One serine gives this surface its identity. In carrier domains it is the residue that is modified with the phosphopantetheine arm, and here it sits at the start of a helix lined with greasy side chains on one stretch and charged ones on the next. The target was a carrier domain-containing protein from Streptomycetaceae, and the binder was a nanobody, a single antibody domain that reads its target mostly through three loops, CDR1, CDR2 and CDR3.

Target sequence: MDELTATVDRMVTDLVGTPGVSGADAMDLPLADRGVDSMGVVMLIARLEQELGVRFPAGTMNRQTFATVRTVVEALRGLLDPAAGA

Starting nanobody sequence: EVQLVESGGGLVQPGGSLRLSCAASGRILSILAMGWYRQAPGKGRELVAGISSSGSYTGYADSVKGRFTISRDNAKNTLYLQMNSLRPEDTAVYYCAFYVRVRRGGRPEYTLYWGQGTLVTVSS

Computed backbone of the complex, before any changes:
Amino acid sequence: MDELTATVDRMVTDLVGTPGVSGADAMDLPLADRGVDSMGVVMLIARLEQELGVRFPAGTMNRQTFATVRTVVEALRGLLDPAAGA
Amino acid sequence: EVQLVESGGGLVQPGGSLRLSCAASGRILSILAMGWYRQAPGKGRELVAGISSSGSYTGYADSVKGRFTISRDNAKNTLYLQMNSLRPEDTAVYYCAFYVRVRRGGRPEYTLYWGQGTLVTVSS
């Protein structure tokens, strides 16, 4: 598990307050099923922006981007390495 | 410790308006996000509206879109909910929640704090 993925997974776990879900299977589990509601998504965005120094564009604020840990990580890689995905 | 105090609840007729306020106090490094939830008798707590610290991200439950407006005053660490065109189904205890960064043991910690709630009753 890479460092970015571990960071996102830890933030989700902290937000919902339950450890619940193990390892690689957690990457593709819908965030709603982990207990993340729409406010939880807002909180996750704010924490990611604060911790990683990024800004999510308004167009990325949709259920596809914040569906799973995996989709959040893919969006973050585009923001952190604009040459790769810009 | 961070404390949240809601105010502005009360009894109002259908079609009326109320404005809820929620003031945060205590040792806060930064406020990241805030929101309003509500809980009707015998039901689960549901999100009403959320807002990011910058104000650039807002979200509303479908049932309140166009009737409720979330806003904040950064200078006062205060969250607001303007509720218009109120309906009997809006009757609930309303809770504010603040997602904040606080300092514990020399490192930042992120914590969600909840208010104690304010009752809104919409009835003839």

Numbering ran straight along each chain, not by an antibody scheme. The poses and the verdicts on binding alike were computed from predicted structures of the complex; nothing was measured.

The serine is the target's Ser38. Beyond it came the target's Met39, Val41, Val42, Met43 and Ile45, then a polar end with Arg47, Glu49, Gln50 and Glu51. In the starting model, the binder's Ala33 and Leu112 sat against Met43, while its framework residues Tyr37 and Leu47 covered Met39. From CDR2, Tyr57 reached Ile45, Glu49 and Met61. From CDR3, Tyr99 lay over Leu15, Met43 and Arg47, and Tyr110 met Arg47 and Glu51. Each trial below changed the best design so far, which I call the reference.

## Trial 1: position 59

The substitution was threonine in place of Gly59, in CDR2 of the binder. Glycine has no side chain, and this one made no steady contact with the target.

The variant was predicted to bind much better, and it became the reference. Thr59 now rested against the target's Ser38. With only one substitution made, the gain belongs to it, and the likely reason is simple: a small side chain filled space that glycine had left empty.

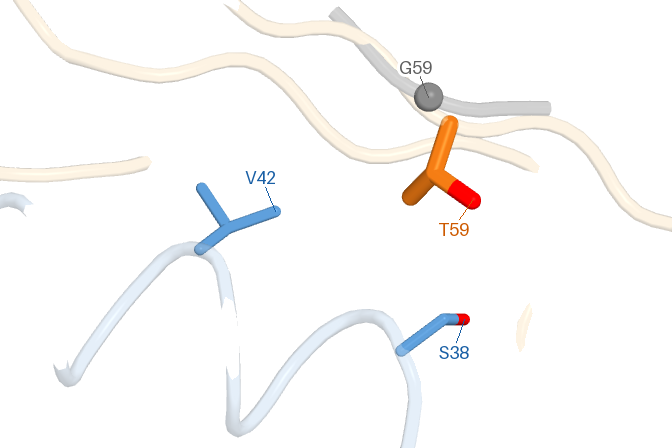
Threonine in place of Gly59 in the binder, with the target's Ser38 and Val42; the old side chain is gray, the new one orange and the target's residues blue. Throughout, dashed lines are the polar contacts of just the one model drawn; some don't hold up in repeat predictions, and the text doesn't count them.

## Trial 2: positions 50, 99 and 101

Three substitutions came together: aspartate in place of Gly50 in CDR2, and tryptophan in place of Tyr99 and valine in place of Arg101 in CDR3. Gly50 had only grazed the target's Met39, and Arg101 its Gln50. Tyr99 did more, covering Leu15, Met43 and Arg47 and hydrogen-bonding to that arginine.

Predicted binding was sharply reduced, and the reference stayed as it was. The model gave no dependable placement for the variant, so its new contacts cannot be read. Losing tyrosine's hydroxyl near the target's Arg47 may have hurt, but the three substitutions cannot be told apart.

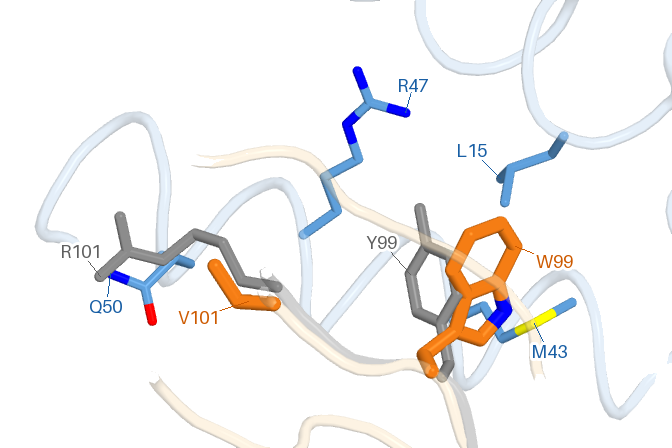
Tryptophan in place of Tyr99 and valine in place of Arg101, laid onto the earlier design's pose, with the target's Leu15, Met43, Arg47 and Gln50.

## Trial 3: positions 35, 52 and 110

Here asparagine stood in place of Gly35 in CDR1, arginine in place of Ser52 in CDR2, and valine in place of Tyr110 in CDR3. The first two old residues made only slight contact, with the target's Met39 and Val42 respectively. Tyr110 was busier: it lay along Arg47, Gln50 and Glu51, with a hydrogen bond to Glu51.

The trio underperformed the reference in silico by a wide margin and was dropped. Again no trustworthy pose emerged. Valine cannot make the side-chain hydrogen bond that tyrosine made, and arginine brought bulk and charge close to a greasy valine. Either could have contributed, and the trial does not say which.

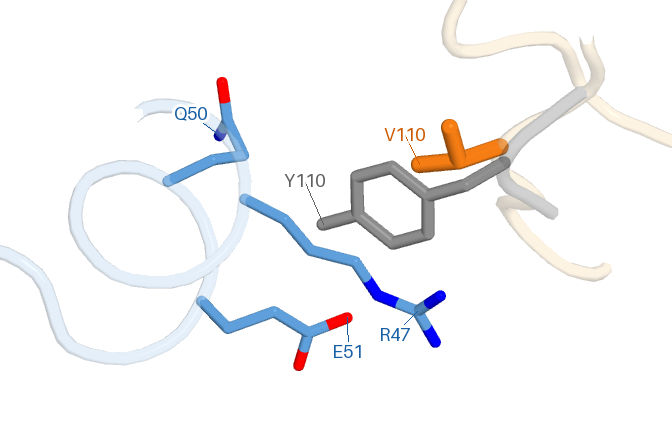
Valine in place of Tyr110, laid onto the earlier design's pose, with the target's Arg47, Gln50 and Glu51.

## Trial 4: positions 54, 56 and 99

This trial put leucine in place of Ser54 and histidine in place of Ser56, both in CDR2, and aspartate in place of Tyr99 in CDR3. Ser54 had no steady partner, and Ser56 just reached the target's Met61. Tyr99 still held its place over Leu15, Met43 and Arg47.

The variant was expected to enhance affinity, a plain gain, and all three substitutions were carried forward. Leu54 lay against the target's Arg55. His56 hydrogen-bonded to Glu49 and touched Met61. Asp99 gave up Leu15 but kept Met43 and formed a salt bridge with Arg47. Elsewhere, Arg101 paired with the target's Glu51, and Tyr37 let go of Met39. Opposite charges meeting at Arg47 offer a reasonable explanation, though the credit has to be shared among the three.

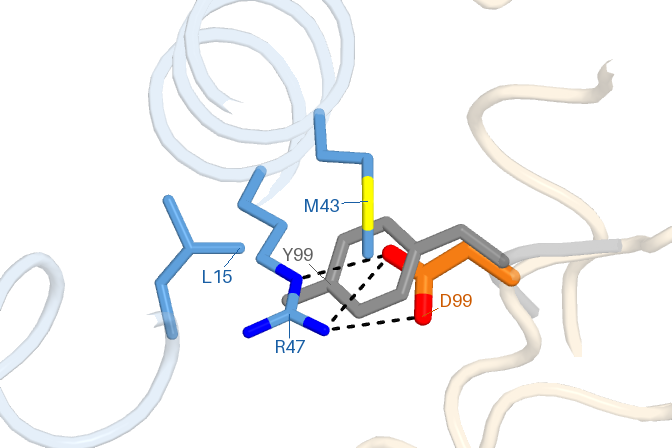
Aspartate in place of Tyr99, with the target's Leu15, Met43 and Arg47.

## Trial 5: positions 99 and 107

Tyrosine went in place of Asp99, undoing one of the substitutions just adopted, and tyrosine also went in place of Arg107, elsewhere in CDR3. Asp99 held its salt bridge to the target's Arg47; Arg107 came only lightly near Asp14.

Predicted binding was reduced, and the reference kept Asp99 and Arg107. Tyr99 recovered its old contacts with Leu15, Met43 and Arg47, including the hydrogen bond, while Tyr107 found no steady partner. The binder's Arg101 also lost its salt bridge with Glu51. The result fits a preference for a negative charge facing Arg47, but the second substitution keeps that from being proof.

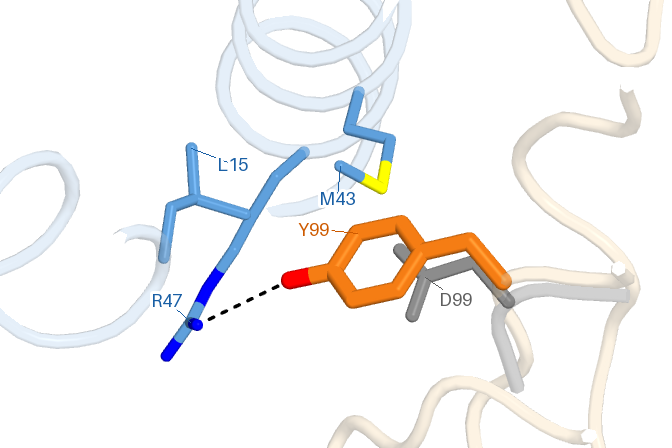
Tyrosine in place of Asp99, with the target's Leu15, Met43 and Arg47.

## Trial 6: positions 50, 53 and 101

The substitutions were tyrosine in place of Gly50 and phenylalanine in place of Ser53, both in CDR2, with lysine in place of Arg101 in CDR3. Gly50 brushed the target's Met39 and Val42, and Ser53 brushed Ala46. Arg101 made a salt bridge with Glu51.

This combination was predicted to bind far worse, so the reference did not move. Tyr50 did lie against Val42, but Phe53 found nothing steady and Lys101 only skimmed Glu51. Meanwhile the binder's Ala33 came away from Val42 and Met43. Two large aromatic rings arriving in CDR2 may have pushed neighbors off the helix; the trial cannot show which of them mattered.

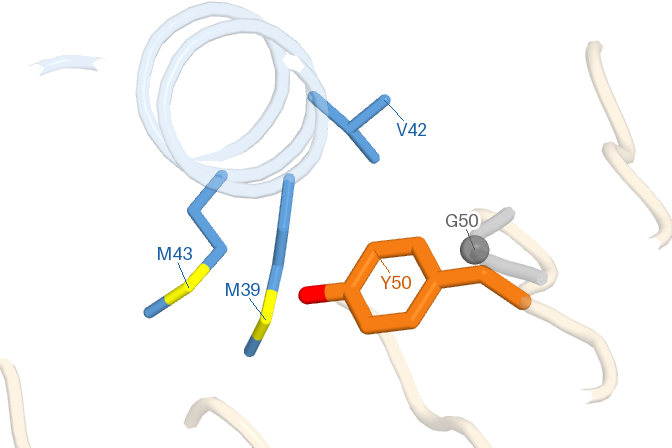
Tyrosine in place of Gly50, with the target's Met39, Val42 and Met43.

## Trial 7: positions 30 and 52

Lysine was placed in place of Ser30 in CDR1, and valine in place of Ser52 in CDR2. Both serines had made only passing contact, Ser30 with the target's Gln50 and Ser52 with Val42.

The pair outperformed the reference in silico, clearly though not hugely, and became the new reference. Lys30 now lay along Gln50, and Val52 nestled among Val42, Ile45 and Ala46. His56 broadened its reach to the target's Glu49 and Arg55, while Leu54 lost Arg55. A greasy side chain facing greasy neighbors is the simplest account for Val52, but Lys30 arrived with it and may share the credit.

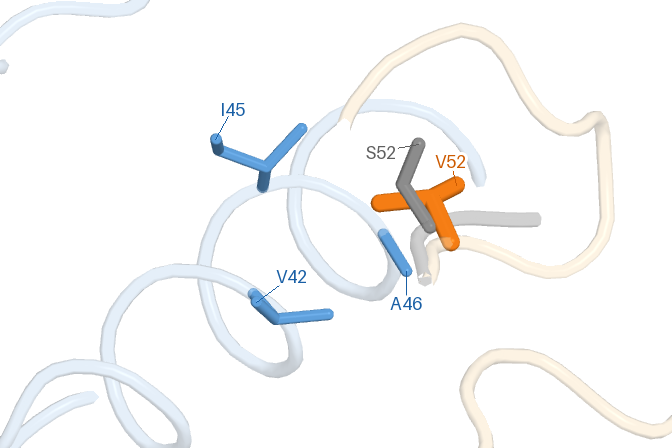
Valine in place of Ser52, with the target's Val42, Ile45 and Ala46.

## Trial 8: position 33

A single substitution this time: leucine in place of Ala33, in CDR1. The alanine sat against the target's Met43.

Leucine was predicted to diminish binding severely, and Ala33 was retained. Yet the new side chain touched more of the target, meeting Met39, Val42 and Met43. The cost appeared next door, where Val52 lost Val42 and Ile45, and Thr59 lost Ser38. The likely reason is size: leucine seems to have crowded out neighbors that were already well placed.

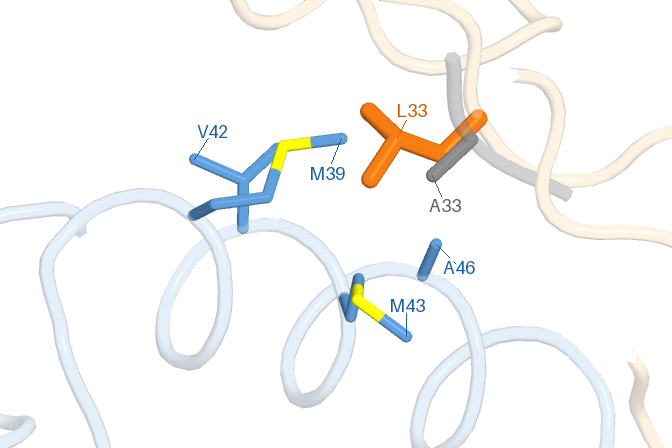
Leucine in place of Ala33, with the target's Met39, Val42, Met43 and Ala46.

## Trial 9: position 32

Next door in CDR1, isoleucine went in place of Leu32, which lay against the target's Arg47 and Gln50.

Predicted binding was essentially unchanged, and the reference kept its leucine. Ile32 touched Ala46 and Arg47 instead, while the binder's Arg101 picked up contact with Gln50. The two side chains are equally greasy and similar in size, which fits so even a result.

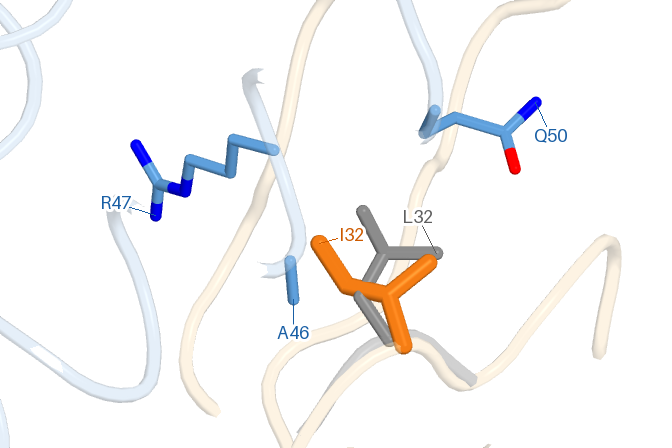
Isoleucine in place of Leu32, with the target's Ala46, Arg47 and Gln50.

## Trial 10: positions 32 and 101

Valine stood in place of Leu32, and glutamine in place of Arg101 in CDR3. The leucine covered the target's Arg47 and Gln50; the arginine was paired with Glu51.

The model again saw no real difference, and neither substitution was adopted. Val32 met Ala46 and Gln50, Gln101 only skimmed Gln50 and Glu51, and the binder's Leu112 gained Met43. Glutamine carries no charge, so the salt bridge was gone, apparently at little net cost. The new Leu112 contact may have helped to offset it.

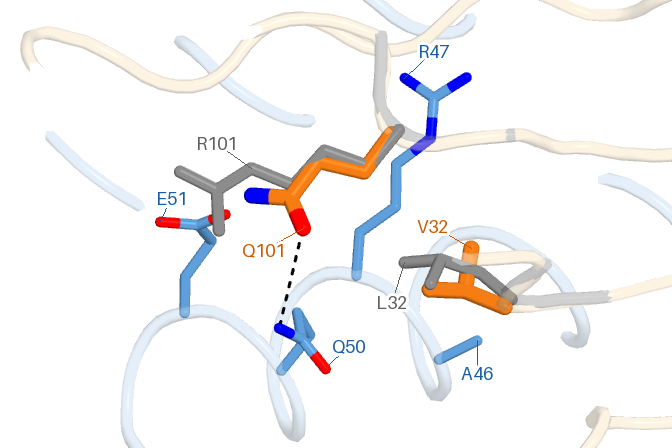
Valine in place of Leu32 and glutamine in place of Arg101, with the target's Ala46, Arg47, Gln50 and Glu51.

## Trial 11: positions 30, 50 and 99

Threonine replaced Lys30, asparagine replaced Gly50, and asparagine replaced Asp99. Lys30 lay along the target's Gln50, Gly50 scarcely met Met39 and Val42, and Asp99 held Met43 and its salt bridge with Arg47.

The variant was expected to reduce affinity greatly, and the reference stood. No reliable pose came back, so the contacts are unknown. Asparagine is close to aspartate in size but has no charge, so it could not have kept the salt bridge. That is a plausible part of the loss, though not an isolated one.

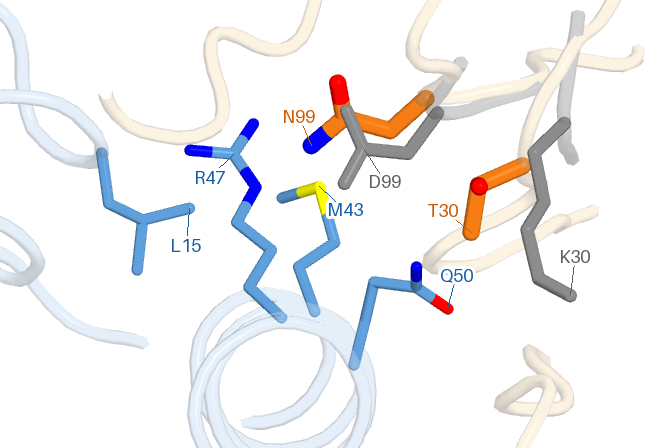
Asparagine in place of Asp99 and threonine in place of Lys30, laid onto the earlier design's pose, with the target's Leu15, Met43, Arg47 and Gln50.

## Trial 12: positions 32 and 59

Tryptophan went in place of Leu32, and histidine in place of Thr59. The leucine touched the target's Arg47 and Gln50; the threonine touched Ser38 and Val42.

The pair was predicted to bind far worse and was set aside. Trp32 spread across Ala46, Arg47, Gln50 and Glu51, but Lys30 lost Gln50 and the binder's Tyr110 lost its packing against Glu51. His59 kept Ser38 and gave up Val42. Bulk at position 32 probably displaced its neighbors, with the histidine as a second possible cause.

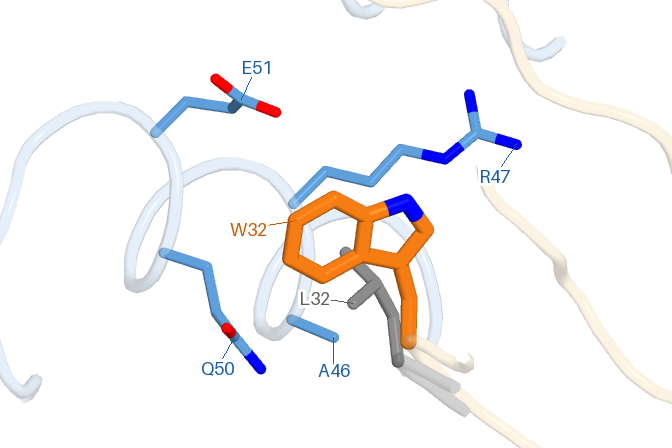
Tryptophan in place of Leu32, with the target's Ala46, Arg47, Gln50 and Glu51.

## Trial 13: positions 30, 57 and 99

Glutamine stood in place of Lys30, valine in place of Tyr57 in CDR2, and tryptophan in place of Asp99. Tyr57 was by now a broad contact, spanning the target's Val41, Val42, Ile45 and Met61. Lys30 and Asp99 held Gln50 and Arg47 as before.

Predicted binding was reduced, and the reference was kept. Gln30 hydrogen-bonded to Gln50, and Trp99 covered Leu15, Met43 and Arg47, but Val57 reached only Ile45 and Met61. Thr59 gained a hydrogen bond to Ser38, while His56 lost its packing on Glu49 and Met61. The smaller side chain at 57 and the missing charge at 99 are both reasonable suspects.

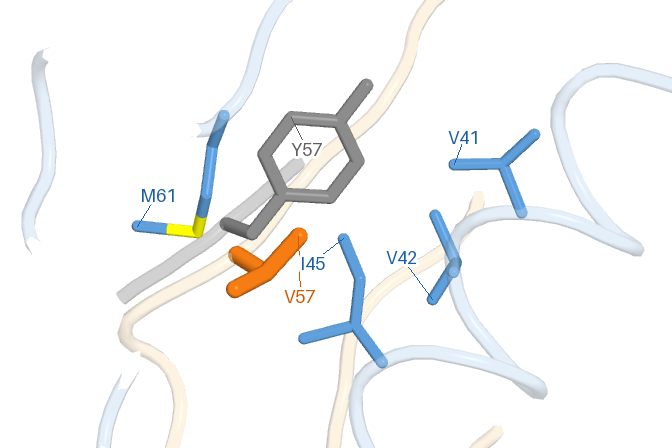
Valine in place of Tyr57, with the target's Val41, Val42, Ile45 and Met61.

## Trial 14: positions 101, 107 and 110

Three CDR3 residues were cut down at once: glycine in place of Arg101, threonine in place of Arg107, and serine in place of Tyr110. Arg101 paired with the target's Glu51. Arg107 paired with Asp14 but also sat near Arg10, a like charge. Tyr110 covered Arg47 and Glu51 and hydrogen-bonded to the latter.

Predicted binding was about level with the reference, which was kept. The binder had shifted on the target. Its Pro108 left Glu51 for Val16, Gly35 and Gly40, while the three new residues made slight contact or none. The new Pro108 contacts may have compensated, but the contacts alone do not fully explain so even a result.

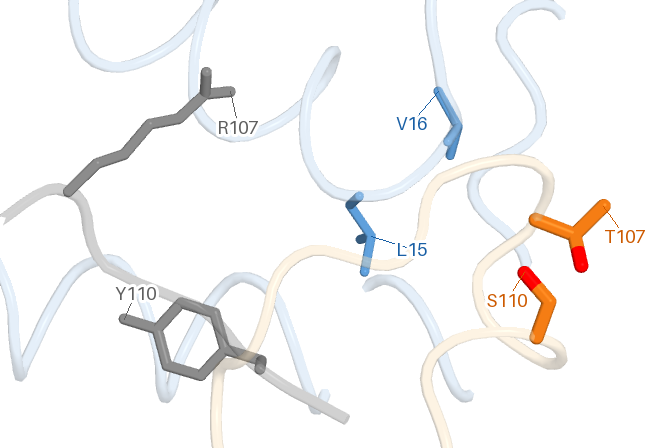
Serine in place of Tyr110 and threonine in place of Arg107, with the old binder laid onto the new pose, and the target's Leu15 and Val16.

## Trial 15: position 32

Glutamine went in place of Leu32, swapping a greasy side chain for a polar one against the target's Arg47 and Gln50.

In silico it performed on a par with the reference, which did not change. Gln32 kept the target's Gln50 but not Arg47. A polar side chain probably sits comfortably here because its surroundings are themselves polar.

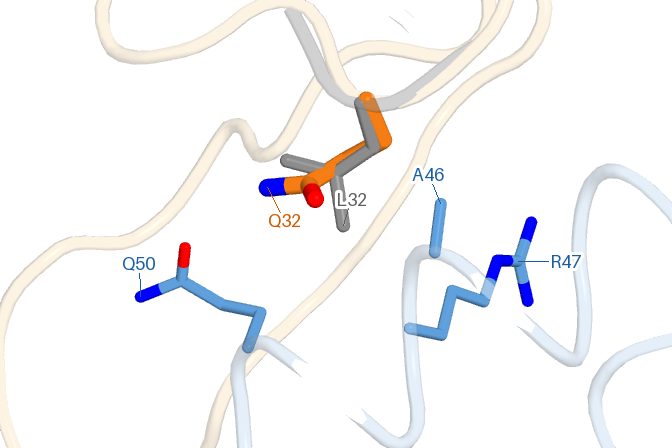
Glutamine in place of Leu32, with the target's Ala46, Arg47 and Gln50.

## Trial 16: position 57

Leucine replaced Tyr57, the residue that spanned the target's Val41, Val42, Ile45 and Met61.

The substitution was predicted to bind worse, and tyrosine stayed. Leu57 held Val42, Ile45 and Met61 but not Val41. Around it, Val52 lost Ile45, His56 lost its packing on Glu49, and Pro108 lost Glu51. Leucine is greasy enough for this patch, so the likely shortfall is the reach of the larger aromatic ring.

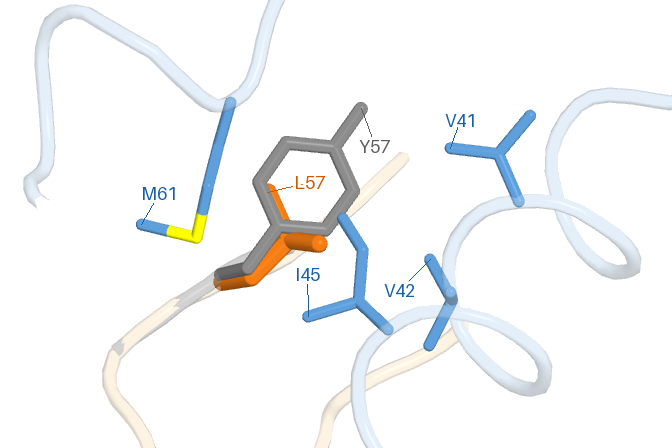
Leucine in place of Tyr57, with the target's Val41, Val42, Ile45 and Met61.

## Trial 17: position 32

Asparagine took the place of Leu32, which still lay against the target's Arg47 and Gln50.

Predicted binding was unchanged for practical purposes, and the reference held. Asn32 met Ala46 and Arg47, and its side chain hydrogen-bonded to the backbone of Arg47; Val52, meanwhile, lost Ile45. The new polar contact may have balanced what was given up.

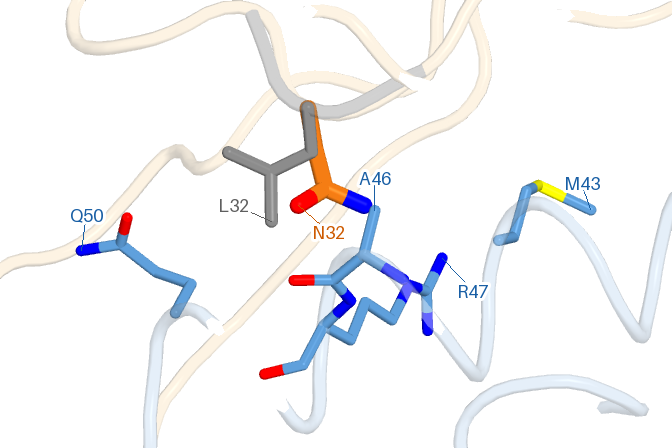
Asparagine in place of Leu32, with the target's Met43, Ala46, Arg47 and Gln50.

## The design that came out ahead

The overall best was the reference set in trial 7, predicted to bind far better than the starting nanobody. It carried Lys30, Val52, Leu54, His56, Thr59 and Asp99.

Final nanobody sequence: EVQLVESGGGLVQPGGSLRLSCAASGRILKILAMGWYRQAPGKGRELVAGIVSLGHYTTYADSVKGRFTISRDNAKNTLYLQMNSLRPEDTAVYYCAFDVRVRRGGRPEYTLYWGQGTLVTVSS

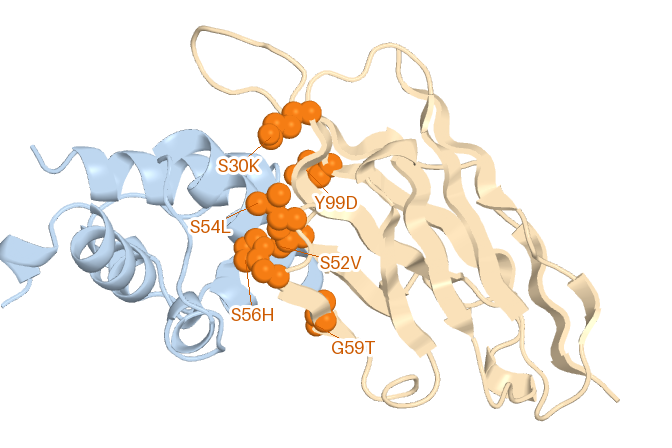
The whole final complex, with the target in pale blue, the binder in pale orange and the side chains that differ from the start as orange spheres.

## What this target wants from a binder

The predictions favor a binder that fits closely over the helix after Ser38 and meets charge with charge at its polar end. CDR2 carries much of that fit. Position 59 wants a small side chain beside Ser38, and threonine there is the clearest single gain. Position 57 wants tyrosine's breadth over the valines, Ile45 and Met61; leucine alone fell short. Valine at 52 suits the greasy patch, though it was tested only alongside Lys30. Histidine at 56 offers Glu49 a polar partner, with its share of the gain still unseparated from its companions'.

In CDR3, position 99 favors aspartate facing Arg47. Tyrosine, tryptophan and asparagine each appeared there in weaker variants, but always with other substitutions, so this lesson is consistent, not proven. The contacts of Arg101, Arg107 and Tyr110 look helpful on paper, yet trimming all three left the prediction level in a shifted pose.

In CDR1, position 33 should stay small, since leucine there was costly by itself. Position 32 is forgiving: isoleucine, glutamine and asparagine all held level alone, though tryptophan appeared in a much weaker pair.

The thing to avoid is bulk where the fit is already close. Gly50 is best left alone as a precaution, because every variant that replaced it was much weaker, even though it was never tested by itself. More contact was not always better: a new side chain helped in these predictions only when its neighbors could keep their places.